The target is Si:dkeyp-80c12.8, a small, cysteine-rich protein from Danio. The site in question is a short helix with its neighboring strands and loops, and the binder is an antibody Fv.

Target sequence: MKKLCAVCILVIFTHDLARVSYTVMALKCNLCISKGTSLQCTPSVQTCFGSFDVCTHIQLRPQILGSASIRSCMTRSFCLIYTLNEDVNATCCNTDLCN

Starting design: VH: QVQLVQSGAEVKKPGASVKVSCKASGYSFTDLILSWVRQAPGQGLEWMGVIKPGLTPKYAQKLQGRVTMTTDTSTSTAYMELRSLRSDDTAVYYCARDGDAGLDVWGQGTTVTVSS VL: DIQMTQSPSSLSASVGDRVTITCRASEDVGFWVSWYQQKPGKAPKLLIYAASKLHTGVPSRFSGSGSGTDFTLTISSLQPEDFATYYCQQTTLPSTFGQGTKLEIK

Every outcome here is a reading of a computed structure, and neither comes from an experiment. Binder residues are marked VH or VL and numbered sequentially along each chain; unmarked residues belong to the target. Each mutant is built on the best design so far, the working design, and compared with it.

What does VL D28G + F31L + L93I do?

Result: predicted binding is essentially unchanged, and the starting design stays. VL F31 rests against target N94 and makes a backbone hydrogen bond to it, whereas leucine only grazes it. VL 93 meets L80 as either leucine or isoleucine, and VL 28 has no lasting contact in either form. Elsewhere, VH K58 picks up L84, which may offset the loss.

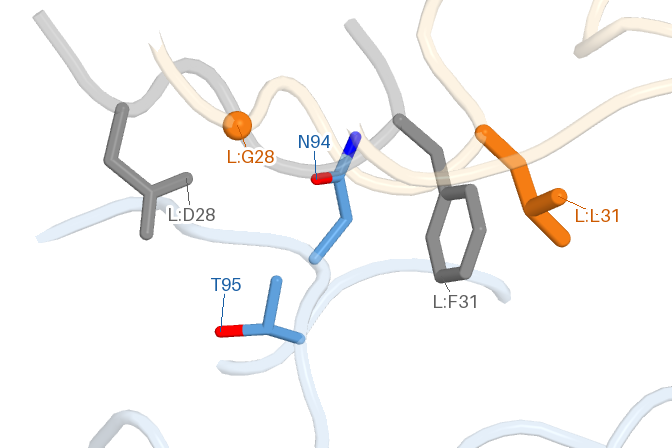
VL F31L and D28G near target N94 and T95, with old side chains gray, new ones orange and target residues blue. Throughout, dashed lines are the polar contacts of just the one model drawn; the description keeps to bonds found in a majority of the models.

How does VH L55Y fare?

Result: predicted binding is reduced. The leucine, in CDR-H2, lies against I81, L84 and N85 at the end of the target helix. With tyrosine the complex has no reliable placement, so a poor fit for the larger ring is only an inference.

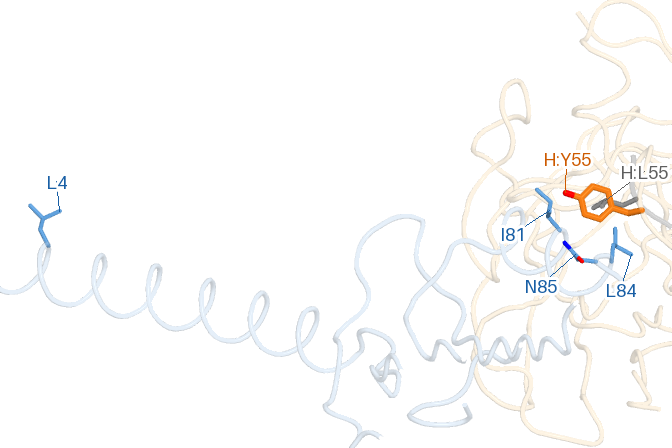
VH L55Y with target I81, L84 and N85.

What about VH I33Y + VH L55Q + VL F31Y?

Result: the calculation disfavors it. VH I33 originally touches S77 and L80, so this mutant alters two aliphatic contacts with the helix while adding a hydroxyl to the ring beside N94. Its own contacts are uncertain, and no single swap can be blamed.

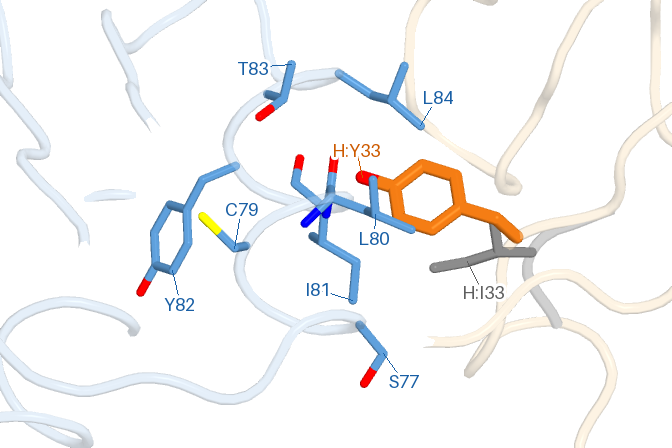
VH I33Y, laid onto the earlier pose, with target S77, L80, I81 and L84.

What comes of VH D98S + VH D100E + VL V29W?

Result: predicted affinity is lower. In CDR-H3, VH D98 forms a salt bridge with R76 and VH D100 hydrogen bonds to S77, while VL V29 just brushes N94. The swaps remove one charge, lengthen an acid and add bulk. Any of these could matter, and the mutant's geometry is unresolved.

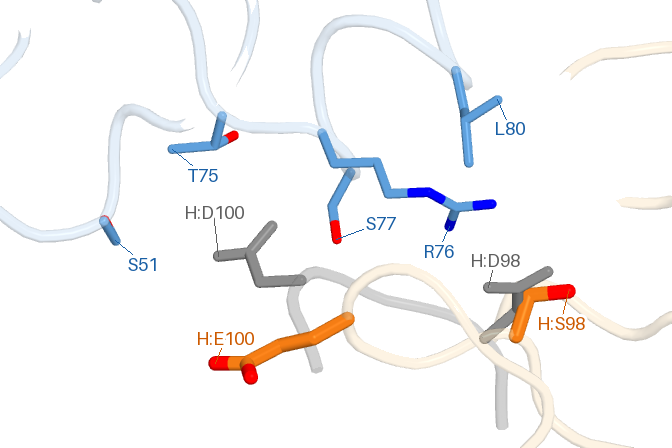
VH D100E and D98S with target T75, R76 and S77.

Does VL W32F make a difference?

Result: predicted binding is greatly improved, and this becomes the working design. The CDR-L1 tryptophan contacts V54, R76 and N94. Phenylalanine keeps those and adds C92 and C93, suggesting that the smaller ring settles more closely against the strands. VL F31 also reaches T95 and VH D100 adds a backbone hydrogen bond to S77, though VH L55 lets go of N85.

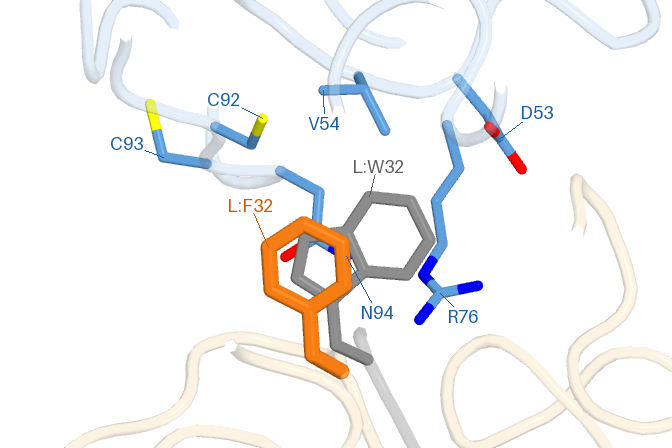
VL W32F with target V54, R76, C92, C93 and N94.

What happens with VH G102H?

Result: it is strongly disfavored by the calculation. The CDR-H3 glycine scarcely reaches R76, while histidine lies against it. More contact is not enough, perhaps because the ring crowds the arginine without offering a negative charge.

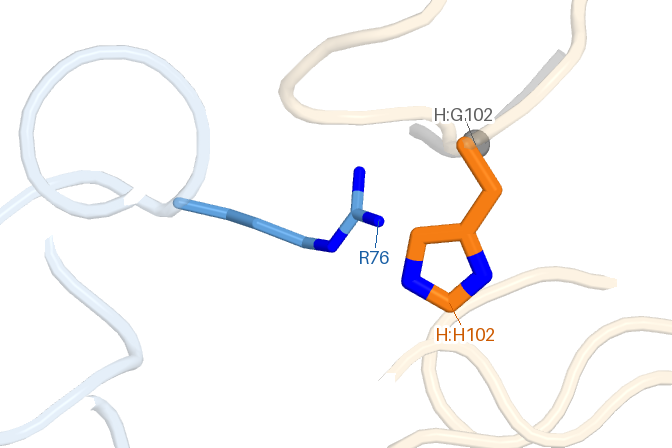
VH G102H beside target R76.

How about VH L55W + VL G30F + VL F31Y?

Result: predicted affinity is much lower. Large rings replace a leucine that sits on I81 and L84 and a glycine that skims N94 and T95, and the neighboring phenylalanine gains a hydroxyl. Crowding is plausible, but there is no dependable structure to confirm it.

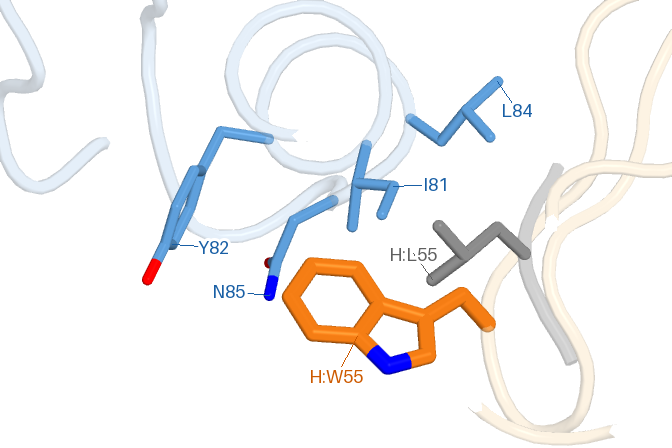
VH L55W with target I81, Y82, L84 and N85.

Where does VH D100T + VH G102K + VL T91S lead?

Result: predicted binding is sharply reduced. The mutant replaces the aspartate that bonds to S77, puts a positive charge near R76 and trims VL T91, whose backbone bonds to that arginine. Charge repulsion is one candidate explanation, although the pose is uncertain and the swaps come together.

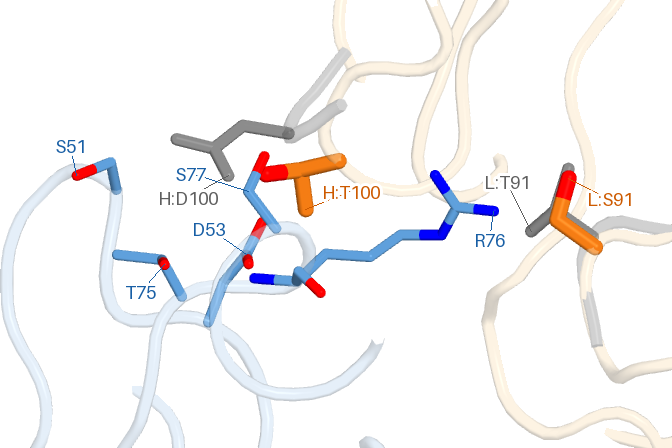
VH D100T and VL T91S, laid onto the earlier pose, with target R76 and S77.

What is the effect of VH T56Y?

Result: predicted affinity drops. This CDR-H2 threonine both touches and hydrogen bonds to E86. Tyrosine keeps only the touch, probably because its hydroxyl sits too far out. VH D100 also loses a backbone hydrogen bond to S77.

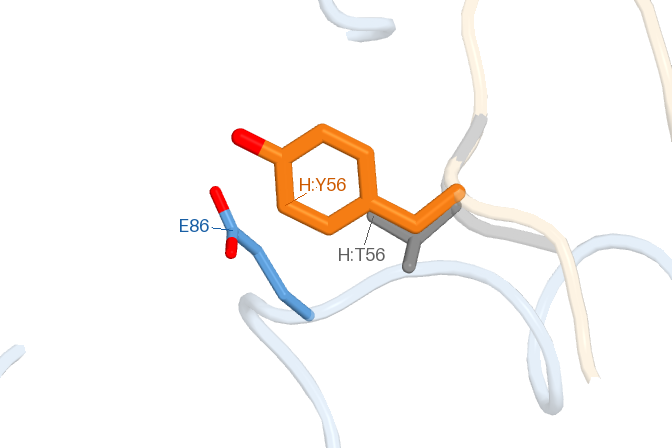
VH T56Y beside target E86, with the old binder laid onto the new pose.

And VH G99Y?

Result: the calculation strongly disfavors it. The glycine's backbone hydrogen bonds to R76, and the mutant cannot be placed with confidence. CDR-H3 may need glycine's flexibility or small size here.

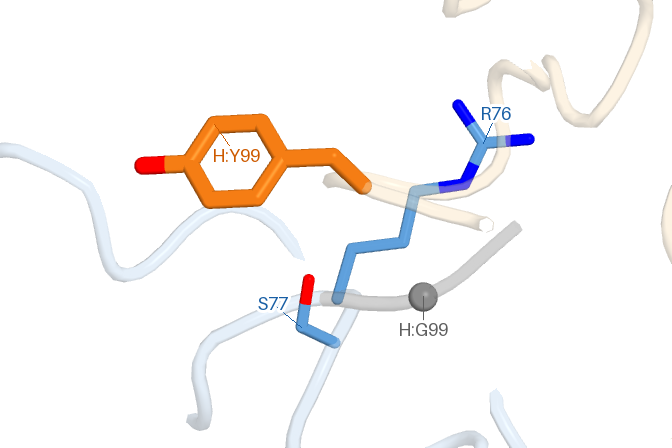
VH G99Y with target R76 and S77.

What does VH G102D do?

Result: predicted binding is improved, and the swap joins the working design. Where glycine hardly met R76, aspartate forms a salt bridge, alongside the one from VH D98. Given how histidine fared at this position, the gain likely comes from a short side chain of complementary charge.

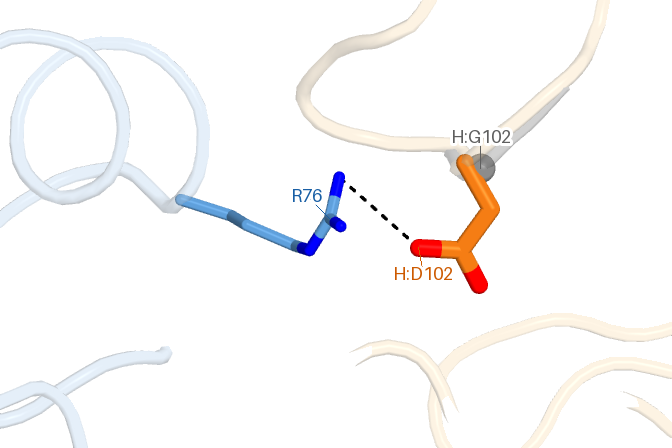
VH G102D beside target R76.

How does VL T91S fare on its own?

Result: predicted binding is about the same, so threonine stays. Both residues hydrogen bond to R76 through the CDR-L3 backbone, which would explain why the methyl group matters little. It also hints that the VH swaps were the trouble in the earlier mutant containing this one.

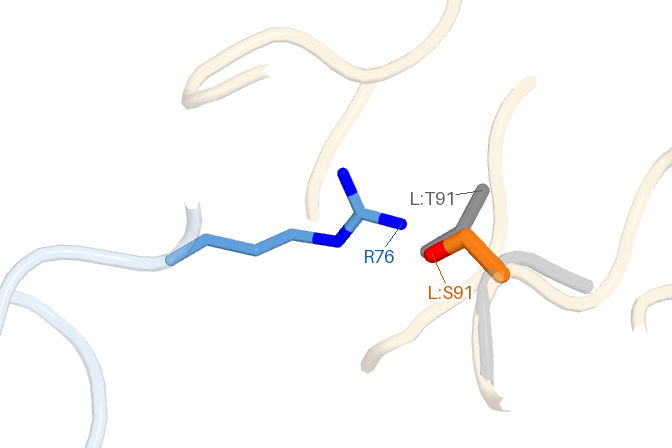
VL T91S beside target R76.

What follows from VH K52H + VL G30Q + VL F31Y?

Result: predicted affinity is higher, and all three swaps are carried forward. Unlike glycine, VL Q30 lies against C93 and T95 and hydrogen bonds to the backbone of N94. VH H52 keeps lysine's contact with I81, and VL Y31 keeps phenylalanine's with N94 and T95. Meanwhile VH L55 regains N85 and VH I33 loses S77. The glutamine makes the most visible change, but its contribution is not isolated.

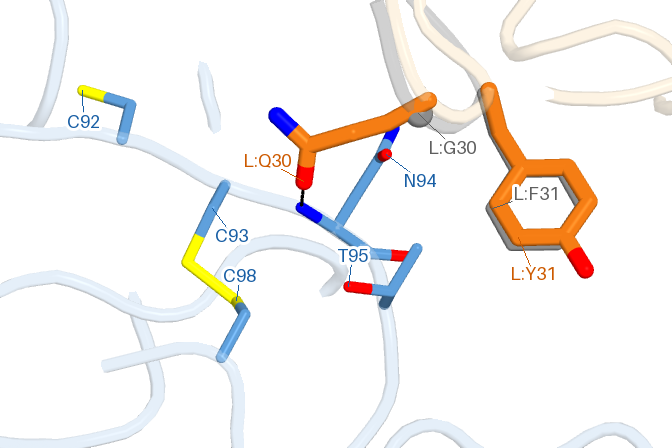
VL G30Q and F31Y with target C93, N94 and T95.

What about VL T91K?

Result: predicted binding is greatly reduced. The backbone hydrogen bond to R76 survives, but lysine now brings its positive charge up against the arginine, and VL L93 loses L80. Since serine is tolerated, repulsion and extra length are the likely causes.

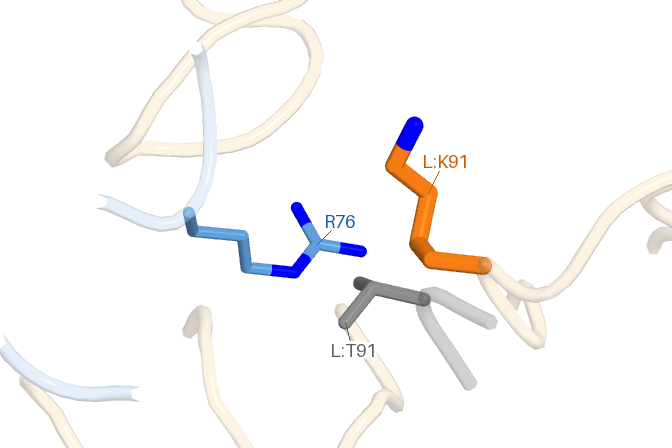
VL T91K beside target R76.

What happens with VH L55F + VL F32V + VL K53R?

Result: predicted affinity is far lower. The swaps put a ring in place of the leucine on I81, L84 and N85, shrink the side chain covering V54, C92, C93 and N94, and reshape the salt bridge partner of target D53. No trustworthy pose emerges to separate their effects.

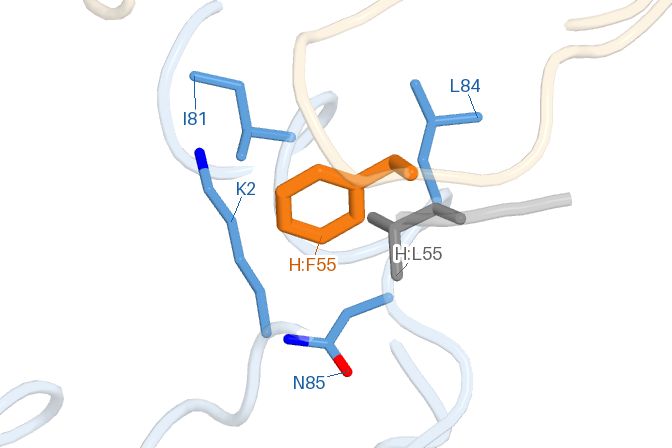
VH L55F with target I81, L84 and N85.

The best design overall carries VH K52H + G102D and VL G30Q + F31Y + W32F, and its predicted binding is greatly improved over the start.

Final design: VH: QVQLVQSGAEVKKPGASVKVSCKASGYSFTDLILSWVRQAPGQGLEWMGVIHPGLTPKYAQKLQGRVTMTTDTSTSTAYMELRSLRSDDTAVYYCARDGDADLDVWGQGTTVTVSS VL: DIQMTQSPSSLSASVGDRVTITCRASEDVQYFVSWYQQKPGKAPKLLIYAASKLHTGVPSRFSGSGSGTDFTLTISSLQPEDFATYYCQQTTLPSTFGQGTKLEIK

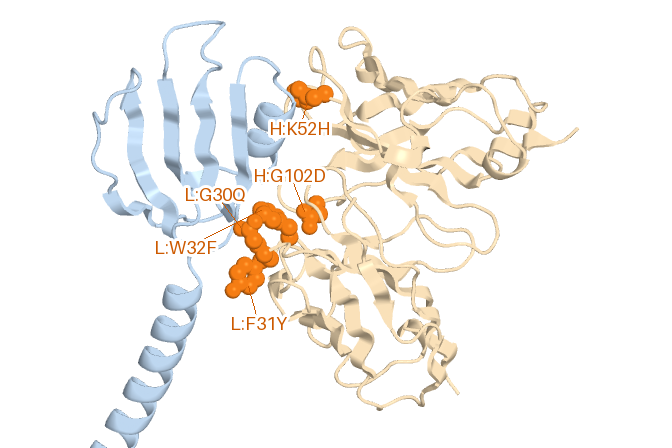
The final complex, with the target pale blue, the binder pale orange and side chains that differ from the start as orange spheres.

So what does this target want? Around R76, the predictions favor short acids: aspartates at VH 98 and 102, supported by backbone hydrogen bonds from VH G99 and from threonine or serine at VL 91. Nearby, VH D100 bonds to S77 and VL K53 pairs with target D53.

Against the strands, they favor phenylalanine over tryptophan at VL 32, the largest single gain. Glutamine at VL 30 and tyrosine at VL 31 cover the N94 and T95 loop, and are favored as a set with VH H52. The helix face of L80, I81 and L84 is met largely by aliphatic side chains, VH I33, V50 and L55 and VL L93, while the short hydroxyl side chain of VH T56 suits E86.

The predictions argue against lysine close to R76, histidine at VH 102, and tyrosine at VH 56 or 99. They also favor keeping leucine at VH 55: every mutant that replaces it fares worse, although only tyrosine is tested alone.